# Design review: a minibinder against a DUF2622 domain-containing protein

The binder covered a patch of a DUF2622 domain-containing protein made up of β-strands, a loop leading into one of them, and a neighbouring helix. This surface combined exposed backbone with hydrophobic and positively charged side chains.

Target sequence: MVRYMVRVELHGAESNEYEKLHESMESIGLYKTLLSDTRRPLKLPQGTYQGESNLSAKELCFKVLKVASPLSKGSPSIIACALAGDWEAWLSFADR

Starting sequence of the 93-residue minibinder: GEEILASRDIAALRAAIAAAIREKLKDRASEFVESMQGAGVSLLDLVRQFGPSLEGETVPEDNGKRVSLTMKLERLSKEPKRFRFSIEEEEEN

Predicted structure:
């Protein structure tokens, strides 16, 4: 299991397409929030997702490409970063 | 290749990444290059939120052919804003 941070940019998309993207990303284990040390959800930046996967970054990217492509008018922009070692986040709470 | 990016303006840094990617991929279709430019700008946004450095994989299709690219971005200083950026295409072996 590797933790990933994934960023997706859809071309020519509106809020409806991004809502469908969020649902599709959840179906592959990628979520738009992150739990803090105190188990409170933190808001990831727009188009940014995190999750754990047994796939390589290459395989995960292709899986994301498959779900994002129907929602984008041009080729979507996708990058998947395997998180290893020390990393930090400065995020807002998901505003409950 | 590596490239050192420096500016006081984040918009200029985004443009510099986009230009580096266009130069690296200048022989590819425009839609493919634009997609990769977006991925590079996204990496900058991620490093700003989660820094100081990240390495990402992007594996888009170019005319139906899968292409594997690795992008790295490392913050060298906060003021002035300086980054080391690289993009490498992996060959199928």
């Amino acid at each position: 299991m590797v933790r990933y941070m994934v960023r997706v940019e859809l071309h020519g998309a509106e809020s409806n397409e991004y809502e469908k993207l969020h649902e599709s990303m959840e179906s592959i284990g990628l979520y738009k929030t992150l739990l803090s040390d105190t188990r409170r959800p933190l808001k990831l930046p727009q188009g940014t997702y995190q999750g754990e996967s047994n796939l390589s970054a290459k395989e995960l990217c292709f899986k994301v490409l498959k779900v994002a492509s129907p929602l984008s008018k041009g080729s979507p922009s996708i990058i998947a970063c395997a998180l290893a070692g020390d990393w930090e986040a400065w995020l807002s709470f998901a505003d409950r | 290749g590596e490239e050192i990016l420096a500016s006081r303006d984040i918009a200029a840094l985004r443009a510099a990444i986009a230009a580096a990617i266009r130069e690296k991929l200048k022989d590819r279709a425009s839609e493919f290059v634009e997609s990769m430019q977006g991925a590079g700008v996204s990496l900058l946004d991620l490093v700003r939120q989660f820094g100081p450095s990240l390495e990402g994989e992007t594996v888009p299709e170019d005319n139906g052919k899968r292409v594997s690219l690795t992008m790295k971005l490392e913050r060298l200083s906060k003021e002035p804003k300086r980054f080391r950026f690289s993009i490498e295409e992996e060959e199928e072996n």

At the start, the binder's second helix ran from Glu31 and Ser35, beside target residues Ser75 to Ser77, through Leu43, Leu46 and Phe50, which lay over target residues including Ile79, Arg7 and Met5. The binder's second strand hydrogen-bonded to the backbone of target Ile78 and Ala80, while binder Val59 and Arg66 met the target helix.

All structures and binding outcomes here came from computation, not measurement. Each variant was made from, and compared with, the best design up to that point, called the parent sequence.

## S35L/G56A

S35L/G56A sent predicted affinity sharply down. Binder Ser35 had hydrogen-bonded to target Ser77 and the backbone of Pro76, while binder Gly56 had grazed target Ile79, Ala80 and Cys81. The variant had no reliable modelled pose. Either larger side chain might have crowded the interface, but their effects could not be separated.

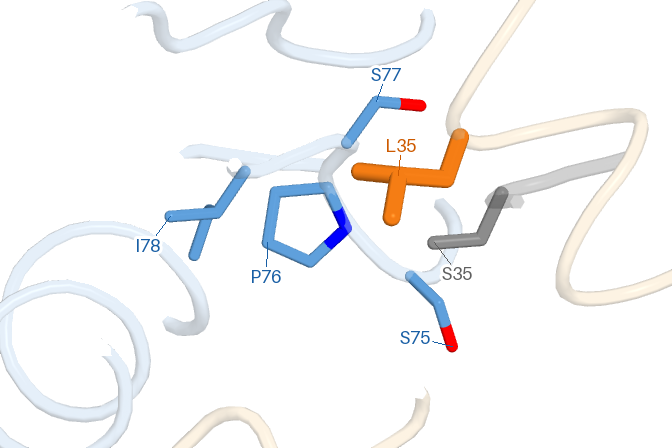
S35L laid onto the parent's pose near target Ser75, Pro76, Ser77 and Ile78, with the old side chain gray, the new one orange and target residues blue. These views use one predicted model apiece and draw its polar contacts as dashes; the text goes by what most predictions agree on, which may be fewer bonds.

## S35K

With the parent sequence as the baseline, S35K greatly lowered predicted affinity, and the binder could not be placed with confidence. Serine's short hydroxyl had reached the backbone of target Pro76. A long, charged lysine probably could not reproduce that bond in the same space.

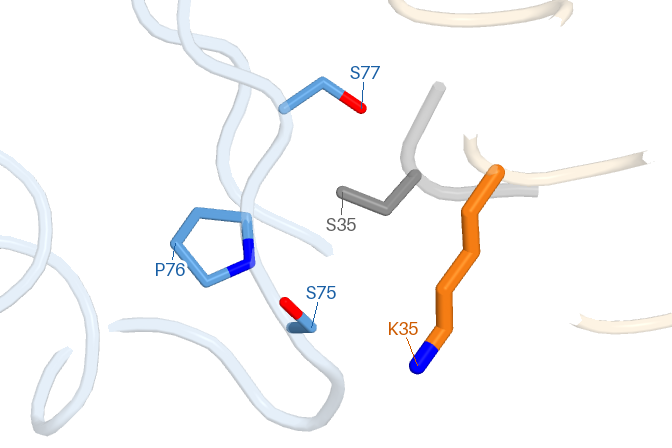
S35K beside target Ser75, Pro76 and Ser77.

## R66L

Once R66L was introduced, the design became a tighter predicted binder. Arg66, on the binder's third strand, had rested against target Phe62 with its positive charge close to target Lys66. Leucine kept the Phe62 contact and probably relieved the repulsion, although binder Val59 lost its own contact with that ring. R66L was carried forward.

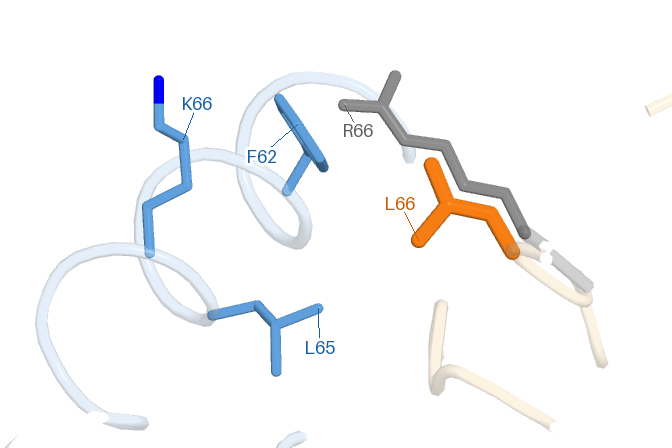
R66L beside target Phe62, Leu65 and Lys66.

## G38A

The outcome of G38A was a large loss of predicted binding. Glycine and alanine at this position in the binder's second helix both only brushed target Glu9 and Ser77. However, binder Glu31 lost its hydrogen bonds and packing with target Ser75, suggesting that the added methyl group shifted the helix away from the target loop.

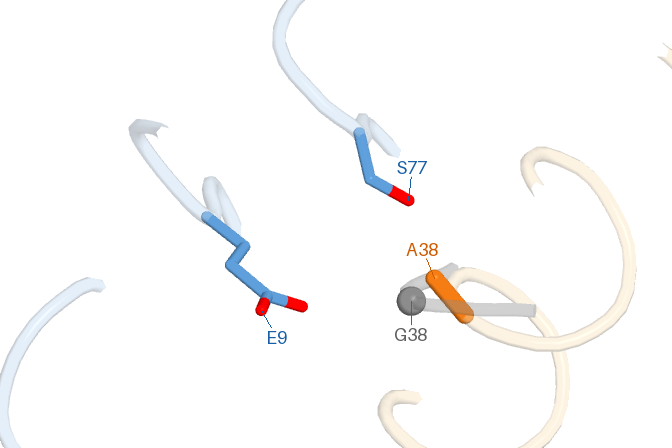
G38A beside target Glu9 and Ser77.

## D45E

D45E moved predicted affinity up. Binder Asp45 had formed a salt bridge with target Arg7, whereas the longer glutamate packed against that arginine. A backbone hydrogen bond between binder Gln49 and target Trp90 also disappeared. The charges remained complementary, but the contacts did not readily explain the gain. D45E joined R66L in the parent sequence.

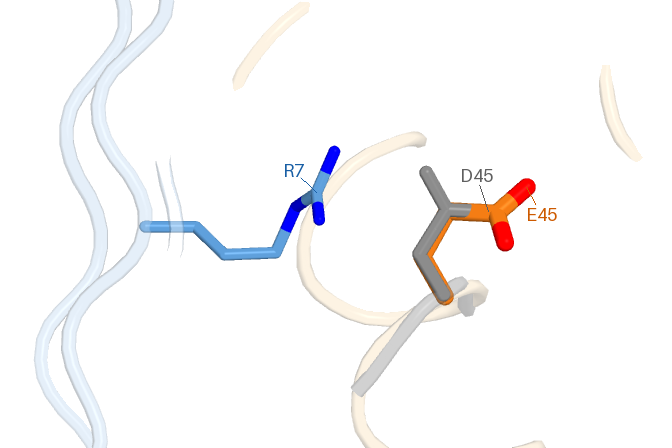
D45E beside target Arg7.

## R48K

Relative to the parent sequence, R48K lowered predicted affinity severely. Arg48, in the binder's second helix, had made no consistent target contact, yet the lysine variant lacked a dependable pose despite keeping the charge. The interface contacts offered no explanation.

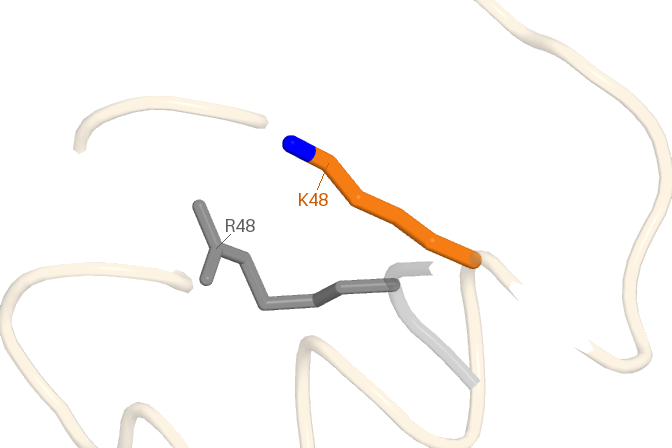
R48K, with no target residue close enough to be drawn.

## S35L/V47L

With S35L/V47L in place, the design became a much weaker predicted binder, and no convincing complex emerged. Leucine again removed the binder hydroxyl that had bonded to target Pro76, while binder Val47 had had no stable target contact. The earlier S35K result made position 35 the likelier cause, without clearing V47L.

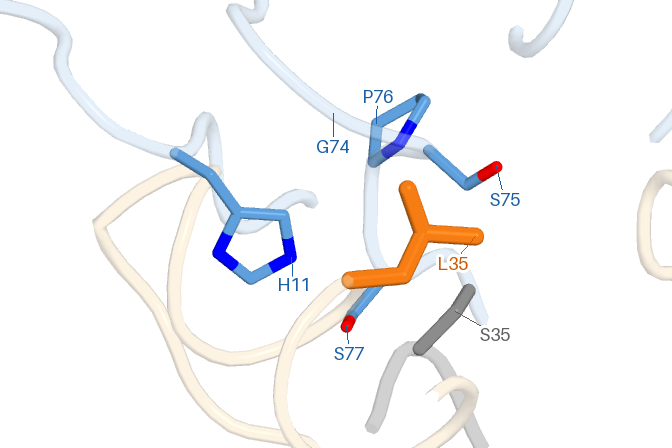
S35L laid onto the parent's pose near target His11, Gly74, Ser75, Pro76 and Ser77.

## L66I

L66I resulted in a loss of predicted binding. Both binder side chains lay against target Phe62, so hydrophobic contact alone did not distinguish them. Isoleucine branches closer to the backbone and may have fitted the ring less well. Leu66 was retained.

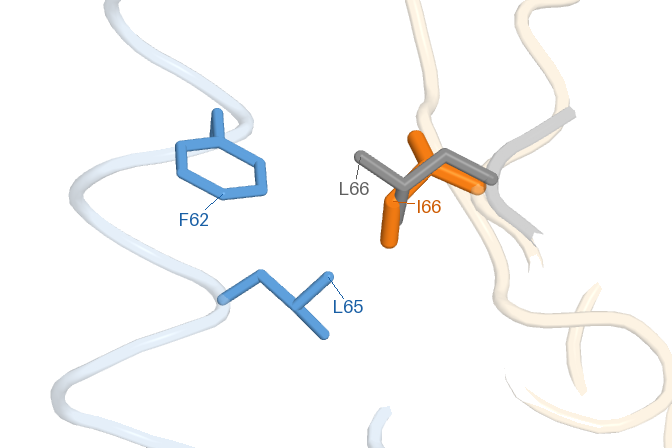
L66I beside target Phe62 and Leu65.

## L43E

For L43E, predicted affinity was far down. Binder Leu43 had made a hydrophobic contact with target Ile79, and the glutamate variant gave no trustworthy pose. Burying a carboxylate against a nonpolar side chain means stripping away its water with little compensation, which was the probable cost here.

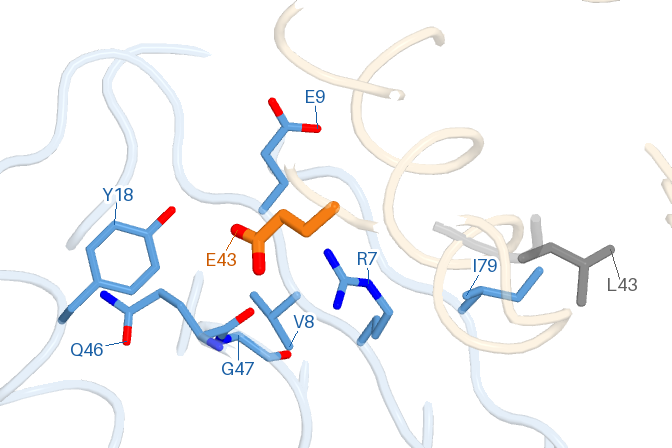
L43E laid onto the parent's pose, with target residues including Arg7, Glu9 and Ile79.

## S35Q/T58V

Against the parent sequence, S35Q/T58V greatly reduced predicted affinity and left the binder's placement uncertain. Binder Ser35 and Thr58 had hydrogen-bonded to the target backbone at Pro76 and Ile78, respectively. Glutamine was polar but perhaps too long, and valine lacked threonine's hydroxyl. Either change, or both, could have been responsible.

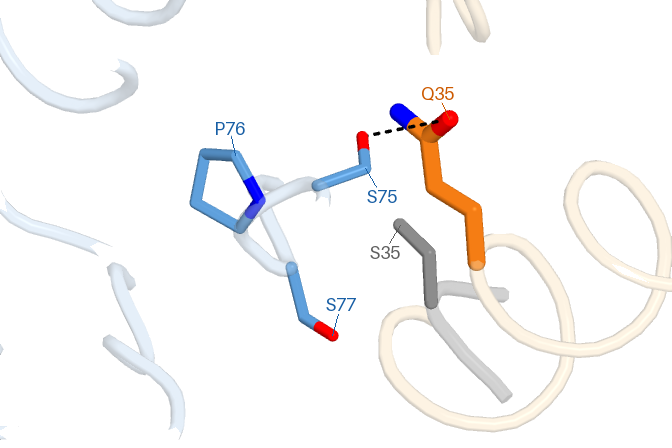
S35Q beside target Ser75, Pro76 and Ser77.

## V59W

Introducing V59W made the design a weaker predicted binder. Binder Val59 had sat against Lys58 and Cys61 of the target helix. Tryptophan kept the Lys58 contact and exchanged Cys61 for Phe62, while binder Ser68 lost touch with target Lys58. The bulky ring may have disturbed how the binder's strands met this helix.

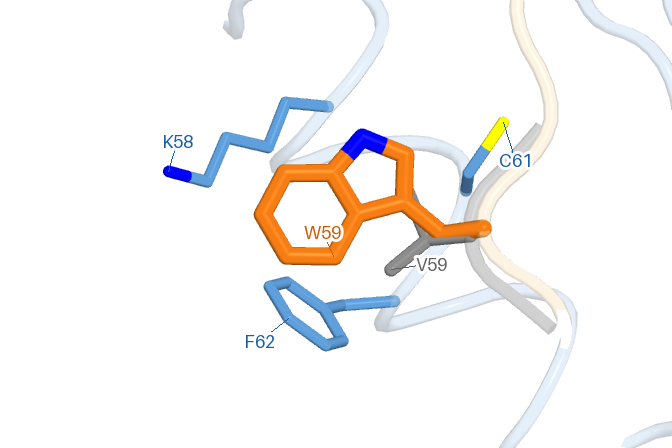
V59W beside target Lys58, Cys61 and Phe62.

## I10E/P60G

The outcome of I10E/P60G was a gain in predicted binding. Neither binder position contacted the target steadily, before or after, but binder Val59 left target Lys58 and gained contact with Phe62 and Leu65. Removing the adjacent proline may have let the second strand settle differently, although I10E in the first helix could also have contributed. Both changes entered the parent sequence.

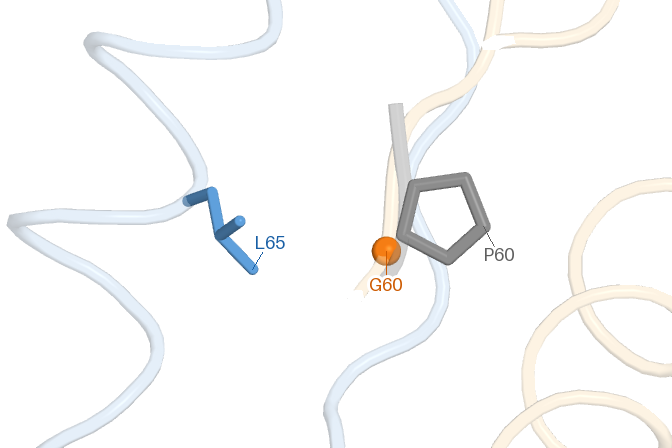
P60G near target Leu65.

## G1S

G1S brought predicted affinity steeply down. The binder's N-terminal glycine had made no lasting contact with the target, yet the serine variant could not be positioned reliably. Nothing in the contacts accounted for so large an effect.

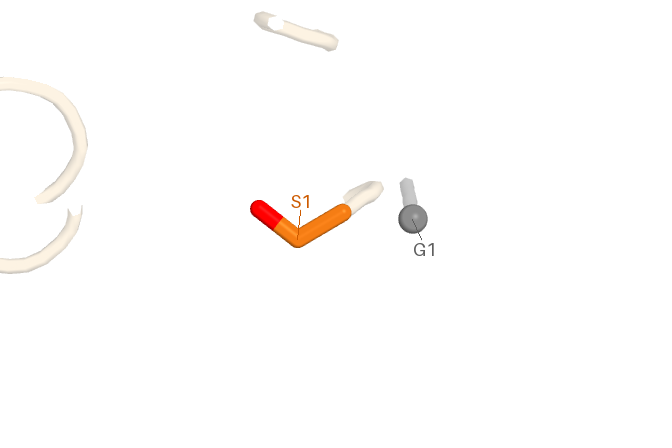
G1S laid onto the parent's pose, with no target residue near enough to show.

## E2A/D62V

Compared with the parent sequence, E2A/D62V lowered predicted affinity by a wide margin and yielded no credible pose. Neither Glu2, near the binder's N-terminus, nor Asp62, in its second strand, had engaged the target consistently. Both changes removed negative charge, but the contacts did not show why that, or either change alone, should matter.

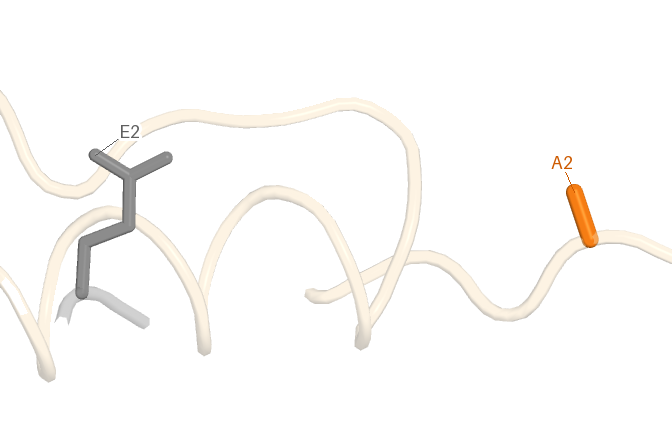
E2A laid onto the parent's pose, with no target residue within drawing range.

## A39E

Once A39E was introduced, the design became a far weaker predicted binder, without a well-defined pose. Binder Ala39 had lightly touched the target strand at Ser77, Ile78 and Ile79. Glutamate probably brought too much bulk, as well as charge, to a place where helix and strand ran close together.

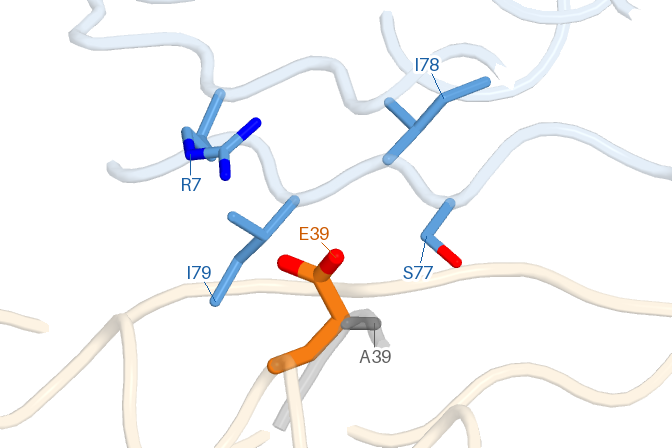
A39E beside target Arg7, Ser77, Ile78 and Ile79.

## T58S

T58S produced no real change in predicted binding. Serine preserved the hydrogen bond to the backbone of target Ile78, suggesting that the hydroxyl mattered more than threonine's methyl group. Binder Val59 lost contact with target Phe62, and binder Glu92 lost its salt bridge to target Lys58, at no evident cost. The parent sequence kept Thr58.

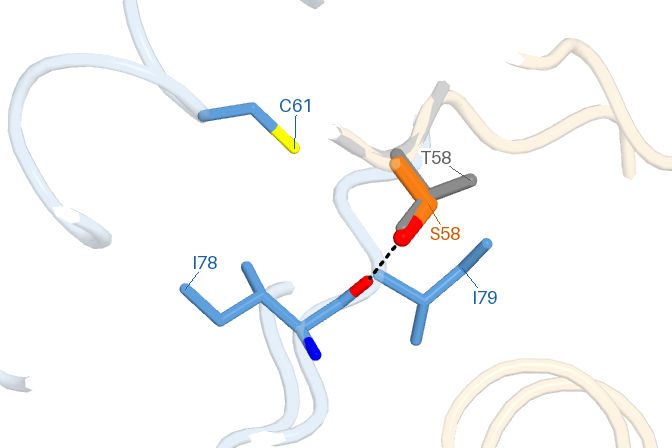
T58S beside target Cys61, Ile78 and Ile79.

## K24R

For K24R, predicted affinity was essentially flat. The change conserved a positive charge in the binder's first helix, where neither side chain made steady contact with the target. It was not carried forward.

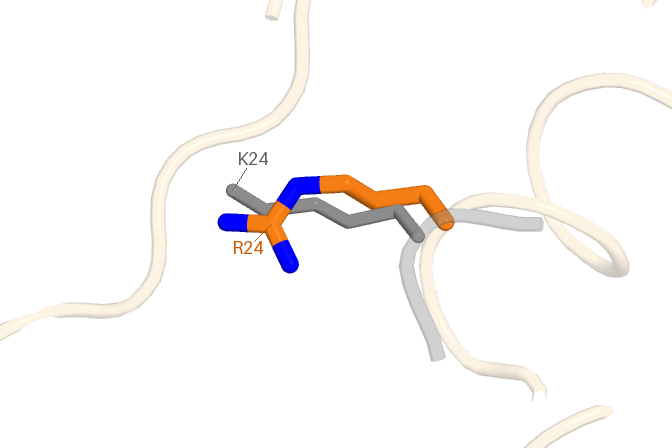
K24R, with no target residue near enough to show.

## A39I/L66V

With the parent sequence as the baseline, A39I/L66V greatly lowered predicted affinity. Binder Ile39 packed against target Glu9, Ser77 and Ile79, and binder Val66 still met target Phe62. Binder Leu46 also gained contact with target Pro45, and binder Phe50 with target Leu44 and Leu83.

Despite this added packing, binder Glu31 lost its hydrogen bonds and contact with target Ser75, as it had with G38A. The larger residue at 39 may have tilted the helix off the loop. Valine at 66, branched like the isoleucine tried earlier, could also have contributed.

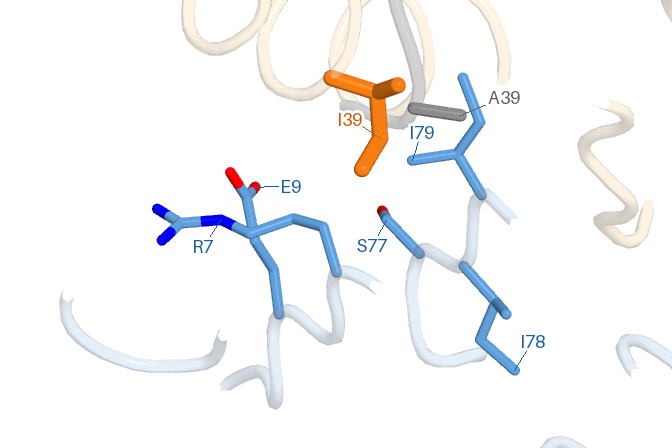
A39I beside target Arg7, Glu9, Ser77, Ile78 and Ile79.

## E79K

After E79K, the design was neither a tighter nor a weaker predicted binder. This binder loop position had no persistent target contact with either side chain, which probably explained why reversing its charge was tolerated. The parent sequence stayed as it was.

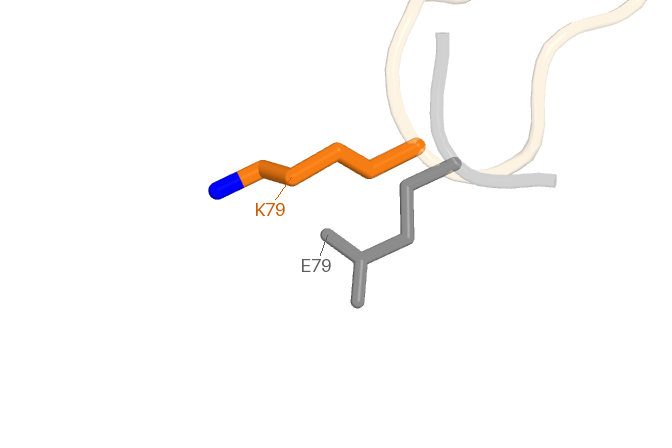
E79K, with no target residue close enough to be drawn.

## I10E/D45E/P60G/R66L and the target's preferences

The best design combined R66L, D45E and I10E/P60G. It was predicted to bind far better than the starting design, with a confidently modelled interface.

Final sequence: GEEILASRDEAALRAAIAAAIREKLKDRASEFVESMQGAGVSLLELVRQFGPSLEGETVGEDNGKLVSLTMKLERLSKEPKRFRFSIEEEEEN

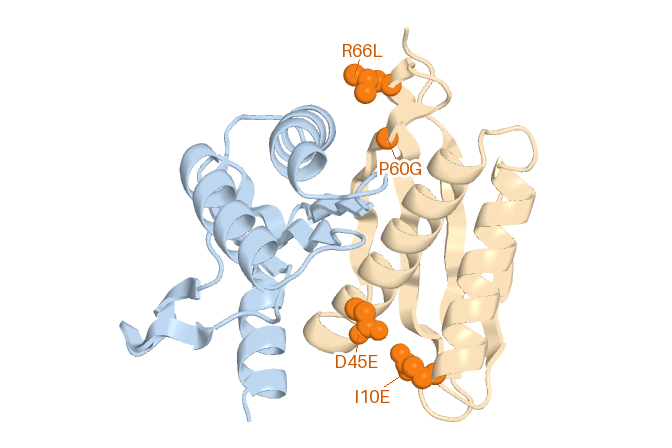
The whole final complex, with the target pale blue, the binder pale orange and the side chains that differ from the start as orange spheres.

Along the binder's second helix, the predictions favored small residues at Ser35, Gly38 and Ala39, with Glu31 hydrogen-bonded to target Ser75. Every variant that enlarged one of these small residues fared far worse, even one that added packing. Further along, the favored arrangement placed hydrophobic Leu43 on target Ile79 and glutamate rather than aspartate at 45 against target Arg7. Binder Leu46 and Phe50 covered target Met5, but were never varied.

On the binder's strands, Glu57 paired with the backbone of target Ala80, and either threonine or serine at 58 supplied a hydroxyl for the backbone of target Ile78. Facing the target helix, the predictions favored compact valine over tryptophan at 59, and leucine over arginine or isoleucine at 66. Binder Glu90 and Glu92 formed salt bridges with target Lys58, though neither was varied, and binder Gly60 was supported only together with Glu10.

The predictions argued against extra bulk near target Ser77, a carboxylate against target Ile79, and a positive charge beside target Lys66. They also gave reason for caution away from the interface, since changes at binder Gly1, Arg48 and the Glu2/Asp62 pair were costly despite the absence of steady target contacts.